# Tuning a nanobody against an antibiotic biosynthesis monooxygenase

The target is an antibiotic biosynthesis monooxygenase from Verrucomicrobiaceae, or possibly one domain of it: MISLLITVEVDPTRVDEFIAYITEEAADARTKEPGCRRFEISQSIDTPNHFSLAEAYDDLEALEAHRNTPHFILFKERASNGLILNKTAILGNIIDS

The starting binder is a nanobody (VHH): QVQLQQSGGGLVQAGGSLRLSCAASGRTSSVYVTGWFRQAPGKEREFVGGIGRIEDVETYADSVRGRFTISRDDAKATVYLQMNSLKPEDTAVYYCATSDALNPVTSPGDFAIWGQGTQVTVSS

Here is the predicted structure of the unmutated complex.
Amino acid sequence: MISLLITVEVDPTRVDEFIAYITEEAADARTKEPGCRRFEISQSIDTPNHFSLAEAYDDLEALEAHRNTPHFILFKERASNGLILNKTAILGNIIDS
Amino acid sequence: QVQLQQSGGGLVQAGGSLRLSCAASGRTSSVYVTGWFRQAPGKEREFVGGIGRIEDVETYADSVRGRFTISRDDAKATVYLQMNSLKPEDTAVYYCATSDALNPVTSPGDFAIWGQGTQVTVSS
Repeated sequence: MISLLITVEVDPTRVDEFIAYITEEAADARTKEPGCRRFEISQSIDTPNHFSLAEAYDDLEALEAHRNTPHFILFKERASNGLILNKTAILGNIIDS
Repeated sequence: QVQLQQSGGGLVQAGGSLRLSCAASGRTSSVYVTGWFRQAPGKEREFVGGIGRIEDVETYADSVRGRFTISRDDAKATVYLQMNSLKPEDTAVYYCATSDALNPVTSPGDFAIWGQGTQVTVSS
């Protein structure tokens, strides 16, 4: 099982827009992807335009399948017009959960 | 095997802009972590910026953040380095490189395939 941990800095004037897009994407991932094991969204307590995404997948094939879904492609298009100002990502093996 | 062909570069006045290109060719269509490095005379090769494989995460050295932008055109298998607000201290030979890593990497030793290098000279 693999984890994908993402941090996102969002345009501070478009935070509610991002929340709408990412919550729809997360719900689709959890309900439509048999290989998606976690998709959790956290908003920073001190900086409301900063978010963390905690995703988990069965394996790299499941992650690749996620990246080819229509709902993920739609999210990427929605997020393409300067909505996301900065992003980090770490892919890891889950060794304790 | 993947080969990297660099283009762009040259002489520009301080405050100017340049765009460097790094075109991948070979037998694989795989997307790679791509990094840009530079080497000034008498200095070690240093990381400038890179773009990730999984999430297209952009990483920049502090000295170029806000002035340089990396982008990728998958159709052309090409990565670009857009350099704005250039300073004389940006003068160097610029190299692109690729890595098989799944996560972003920034050390020269993490990169297996290198472009030939492109001179950038910024005059005051």

The site combines target strand residues (Leu4, Ile6 and the stretch from Lys87 to Leu91) with helix residues including Leu60, Arg67 and Lys76. It mixes hydrophobic side chains with positive charges. The nanobody reaches it through two loops: CDR2, which carries Ile54, Glu55 and Val57, and CDR3, which carries Leu102 and Asn103. Numbering runs sequentially along each chain and follows no antibody scheme.

All the structures and binding effects described here are computed, and none has been measured. Each trial mutates the best design so far, called the template, and is judged against it.

## 1. What does Val57→Phe do in CDR2?

Val57→Phe gives a predicted loss. The valine rests against the target's Lys87, Thr88 and Ala89, while the phenylalanine variant cannot be placed reliably on the target. The ring may be too bulky to lie against this strand, and the starting design remains the template.

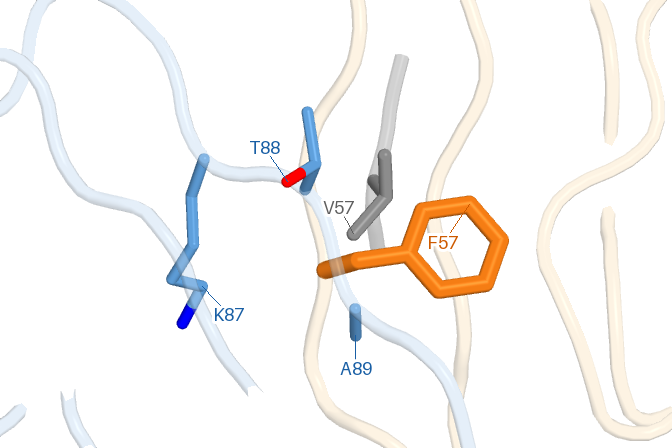
Val57→Phe beside target Lys87, Thr88 and Ala89, with the old side chain in gray, the new one in orange and target residues in blue. In every panel, a dashed line is a polar contact in that particular model; some don't hold up in repeat predictions, and the text doesn't count them.

## 2. How does Val33→Thr fare in CDR1?

This mutation is predicted to be harmful. Val33 has no lasting contact with the target, yet swapping one of its methyl groups for a hydroxyl leaves the binding pose uncertain. The contacts do not explain this, though the valine may support the nanobody's own loops. It stays.

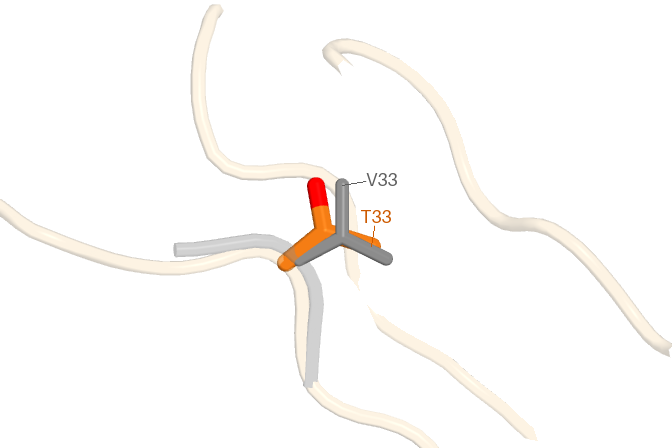
Val33→Thr, with the variant laid onto the template's pose and no target residue near enough to draw.

## 3. What comes of Glu58→Leu?

The result is a predicted gain, and Leu58 joins the template. Neither side chain makes a steady contact with the target from this CDR2 position, so any benefit is probably indirect. Replacing a charged residue with a hydrophobic one might help settle the neighboring part of the loop.

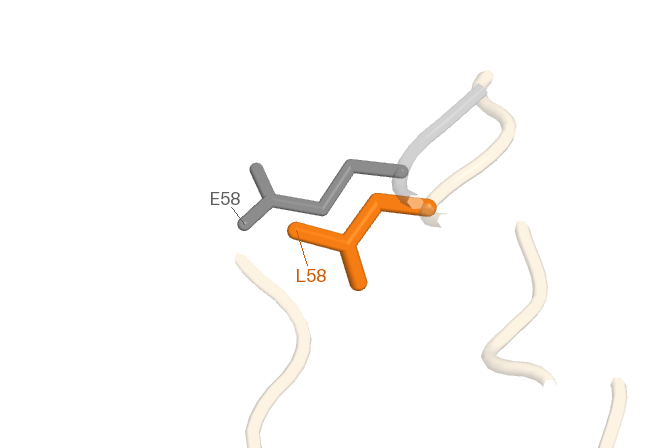
Glu58→Leu, with no target residue close enough to show.

## 4. What happens with Glu55→Asp?

Glu55→Asp brings a large predicted loss and is dropped. The binder's glutamate lies against target Leu4, Ile6 and Ala89, and holds Lys87 through both a salt bridge and a backbone hydrogen bond. With aspartate, no dependable pose emerges. The charge is unchanged but the side chain is one carbon shorter, which suggests that reach matters here.

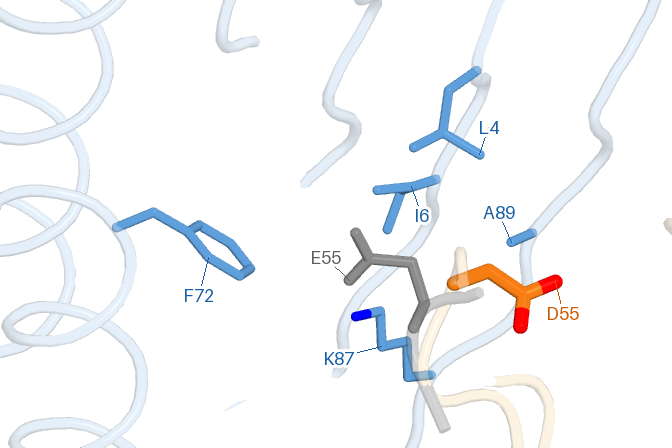
Glu55→Asp among target Leu4, Ile6, Phe72, Lys87 and Ala89.

## 5. How do Tyr32→Trp, Asp56→Thr and Leu102→Met fare together?

Together they are predicted to be very harmful, so none is kept. In the template, Tyr32 grazes target Glu64, Asp56 forms a salt bridge with target Lys76, and Leu102 nestles against target Leu60 and Leu91. The variant's placement is unresolved. The larger ring, the missing charge or the more flexible methionine could each be responsible, and this trial cannot separate them.

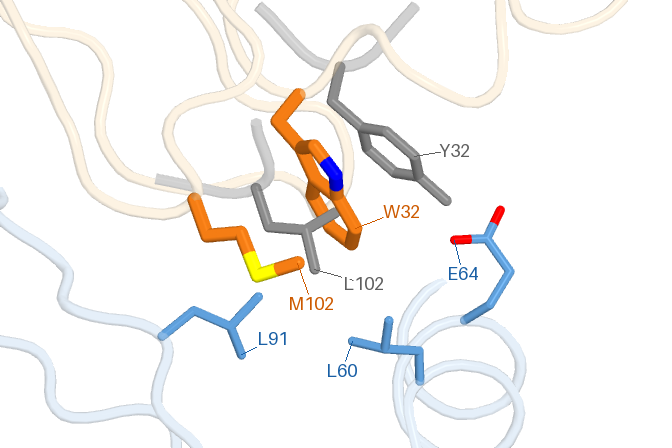
Leu102→Met and Tyr32→Trp with target Leu60, Glu64 and Leu91.

## 6. What follows from Arg53→Glu, Asp56→Gly and Pro104→Ser?

A large predicted loss follows, and the template stands. Arg53 makes a salt bridge with target Glu64 and a backbone hydrogen bond to target Arg67, whose positive charge sits close to its own. Asp56 pairs with target Lys76, and Pro104 only brushes target Ala89.

The variant yields no trustworthy pose. Its mutations remove the charges those salt bridges need, and gaining a glycine while losing a proline may loosen both loops. Asp56 is also replaced in trial 5, but neither trial isolates its role.

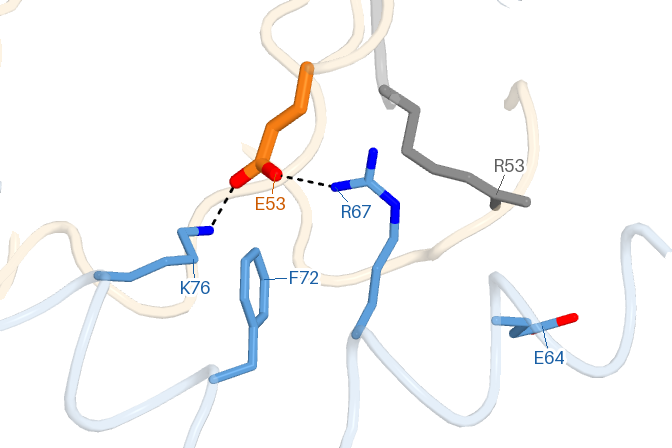
Arg53→Glu with target Glu64, Arg67, Phe72 and Lys76.

## 7. What is the effect of Glu55→Arg?

Glu55→Arg is predicted to be strongly harmful, and the glutamate stays. Its fit against target Leu4, Ile6 and Ala89 and its bonds to Lys87 give way to a complex that cannot be modelled with confidence. Arginine is long but would probably repel the lysine. Alongside the aspartate result, this suggests that the position needs both negative charge and sufficient length.

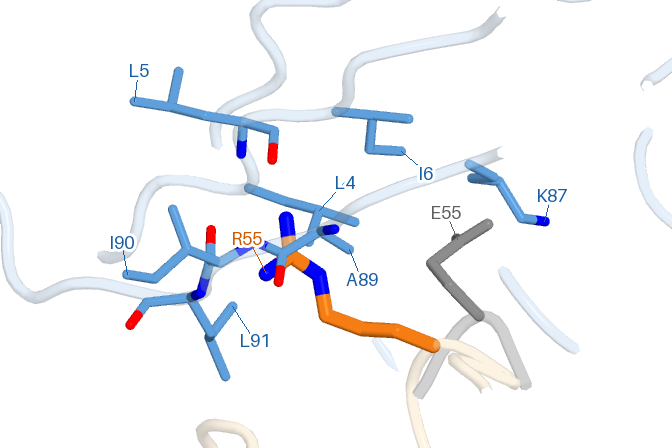
Glu55→Arg laid onto the template's pose, with target Leu4, Leu5, Ile6, Lys87, Ala89, Ile90 and Leu91.

## 8. What do Gly52→Ala, Ala101→Arg and Ser107→Arg do together?

They produce a predicted gain, and all three enter the template. None of these positions, one in CDR2 and two in CDR3, engages the target steadily before or after, but contacts shift elsewhere. Binder Ile54 leaves target Leu63 and meets Ala89 and Leu91, binder Val57 picks up contact with target Thr88, and binder Arg53 loses its salt bridge to target Glu64.

CDR2 may be sitting more favorably against the strand, although no single mutation can take the credit.

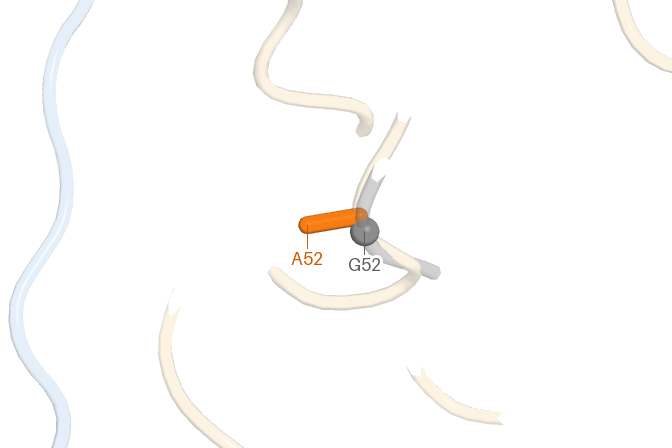
Gly52→Ala, with no target residue within drawing distance.

## 9. How does Asn103→Tyr play out in CDR3?

It comes out as a large predicted loss and is discarded. Asn103 touches target Leu91 and hydrogen-bonds to its backbone, whereas the tyrosine variant has no well-defined placement. A short amide suits pairing with a strand's backbone, and tyrosine probably holds its polar group too far out to do the same.

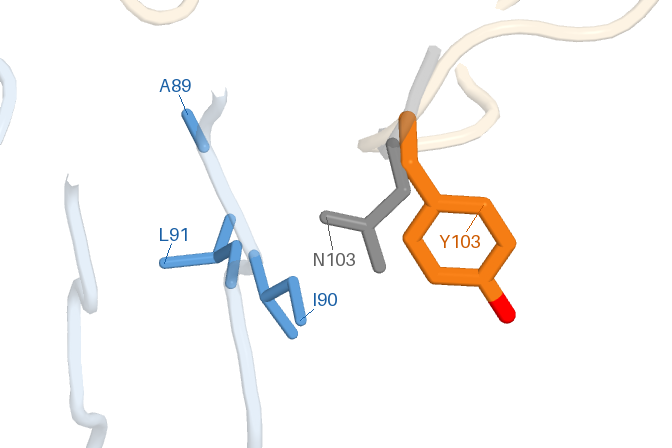
Asn103→Tyr next to target Ala89, Ile90 and Leu91.

## 10. What about Asn103→Arg?

Arginine is also predicted to be very harmful, so Asn103 remains. Once more, an uncertain pose replaces the hydrogen bond and packing at target Leu91. Arginine and tyrosine can both donate hydrogen bonds but are much larger than asparagine, so size and geometry are the likely problem.

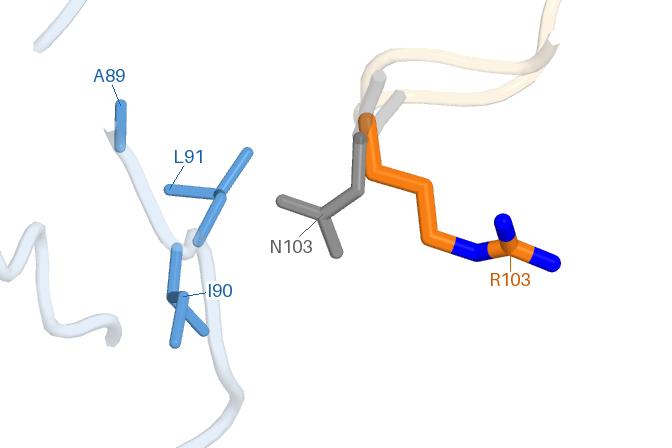
Asn103→Arg next to target Ala89, Ile90 and Leu91.

## 11. Where does Val57→His lead?

Val57→His leads to a large predicted loss and is not kept. In the current template the valine sits on target Thr88 and Ala89, and with histidine the binder's position is in doubt. Both histidine and phenylalanine put a ring in place of a compact, branched side chain, which hints that this spot is sensitive to shape.

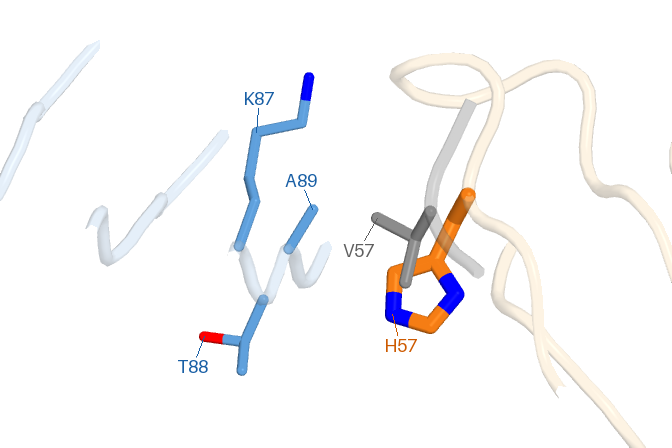
Val57→His beside target Lys87, Thr88 and Ala89.

## 12. What does Val31→Ile do in CDR1?

This mutation is predicted to be harmless, with no clear gain either. Neither residue makes a sustained contact with the target, so the extra carbon presumably has little to act on. The template keeps Val31.

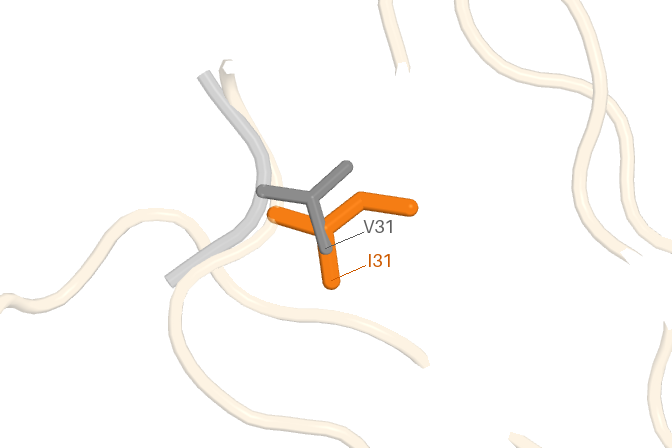
Val31→Ile, with no target residue near enough to appear.

## 13. How does Ile54→Leu fare?

Ile54→Leu is predicted to be helpful and becomes part of the template. The isoleucine contacts target Leu4, Ala89 and Leu91, and the leucine keeps the first two while trading Leu91 for Ile90. Like charges also move apart: binder Glu55 from the target's own Glu55, and binder Arg72 from target Arg67.

The two side chains are the same size but branch at different carbons. Leucine's shape may fit this hydrophobic patch in a way that also eases repulsion.

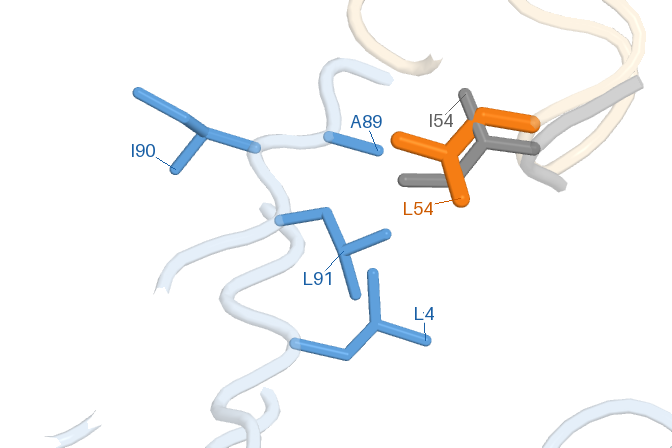
Ile54→Leu with target Leu4, Ala89, Ile90 and Leu91.

## 14. What comes of Val105→Thr in CDR3?

The predicted effect is about neutral, and Val105 stays. This position has no persistent target contact with either residue. The same swap gives a predicted loss at position 33, so a lack of contacts does not by itself show whether a mutation will be tolerated.

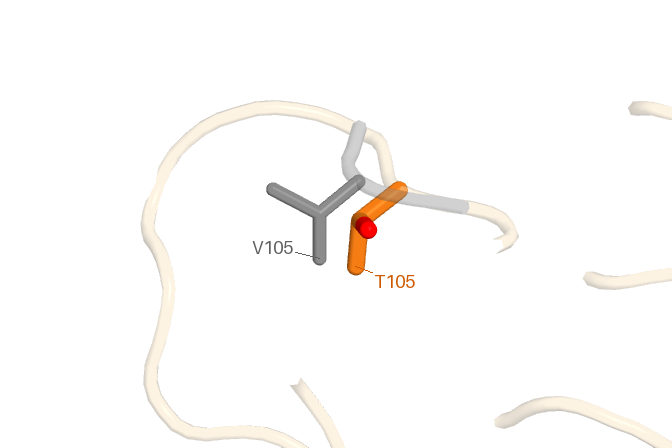
Val105→Thr, with no target residue close enough to draw.

## 15. What happens with Arg53→Tyr?

Arg53→Tyr gives a predicted loss and is set aside. By now the arginine only skims target Arg67. In the variant, both Tyr53 and its neighbor Leu54 make backbone hydrogen bonds to Arg67, but Leu54 loses its packing against target Leu4, Ala89 and Ile90. The loop appears to shift toward the helix, giving up hydrophobic contact that may be worth more than the new bonds.

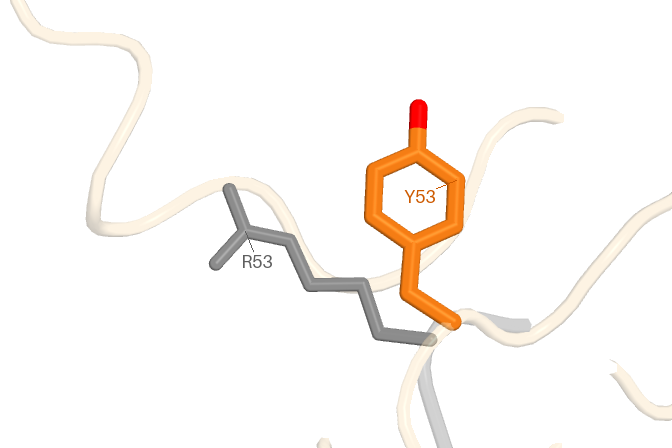
Arg53→Tyr, with no target residue within drawing distance.

## 16. How do Leu54→Phe, Val57→Ile and Leu58→Phe fare together?

The combination is predicted to be very harmful, and the template is unchanged. Phe54 keeps target Leu4 and Ala89, exchanges Ile90 for Leu91 and adds a backbone hydrogen bond to Arg67. Ile57 spans target Lys87, Thr88 and Ala89, where the valine now meets only Thr88. Phe58 loses the leucine's faint touch on target Lys87, and binder Arg53 regains its salt bridge with target Glu64.

These contacts look richer and do not explain the outcome. Three enlarged side chains may strain the loop, but the cost cannot be assigned to any one of them.

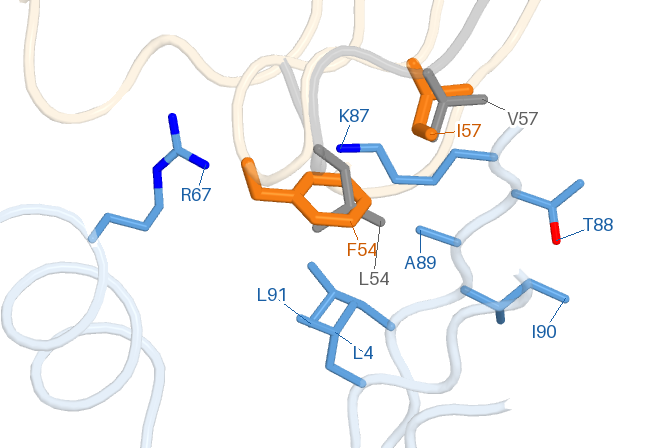
Leu54→Phe and Val57→Ile with target Leu4, Arg67 and Lys87 through Leu91.

## The final design and what the target favors

The best design is the one from trial 13, a large predicted gain over the start. It carries Gly52→Ala, Ile54→Leu, Glu58→Leu, Ala101→Arg and Ser107→Arg, and its interface is modelled with confidence.

Its sequence is: QVQLQQSGGGLVQAGGSLRLSCAASGRTSSVYVTGWFRQAPGKEREFVGGIARLEDVLTYADSVRGRFTISRDDAKATVYLQMNSLKPEDTAVYYCATSDRLNPVTRPGDFAIWGQGTQVTVSS

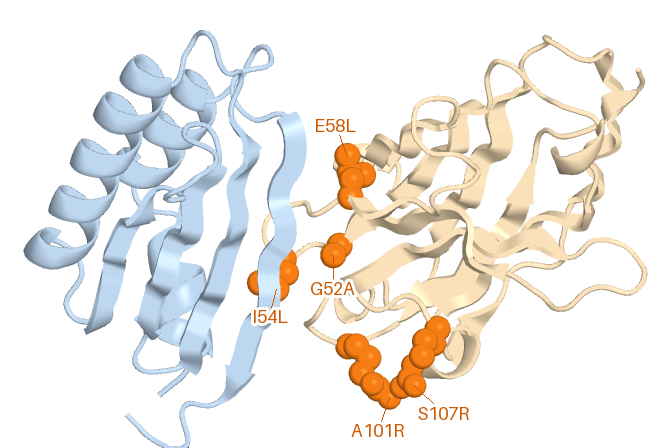
The whole final complex, with the target in pale blue, the binder in pale orange and side chains that differ from the start as orange spheres.

The predictions favor a binder that lays CDR2 and CDR3 against the target strand from Lys87 to Leu91. In CDR2, they prefer glutamate at 55, which reaches across target Leu4, Ile6 and Ala89 and pairs with Lys87. Beside it, they favor leucine at 54 against target Leu4, Ala89 and Ile90, and a compact valine at 57 on target Thr88. Asp56 supplies a salt bridge to target Lys76, though it is never tested alone.

In CDR3, the favored residue at 103 is asparagine, whose small amide bonds to the backbone of target Leu91 while resting against Ile90 and Leu91. Leu102, also never mutated alone, gives hydrophobic cover to target Leu60 and Leu91.

The predictions argue against shortening Glu55 or reversing its charge, rings at 57, large side chains at 103, tyrosine at 53, threonine at 33 and enlarging 54, 57 and 58 together. They favor keeping the polar anchors at 55 and 103, refining hydrophobic shape without adding bulk, and exploring loop positions just outside the interface.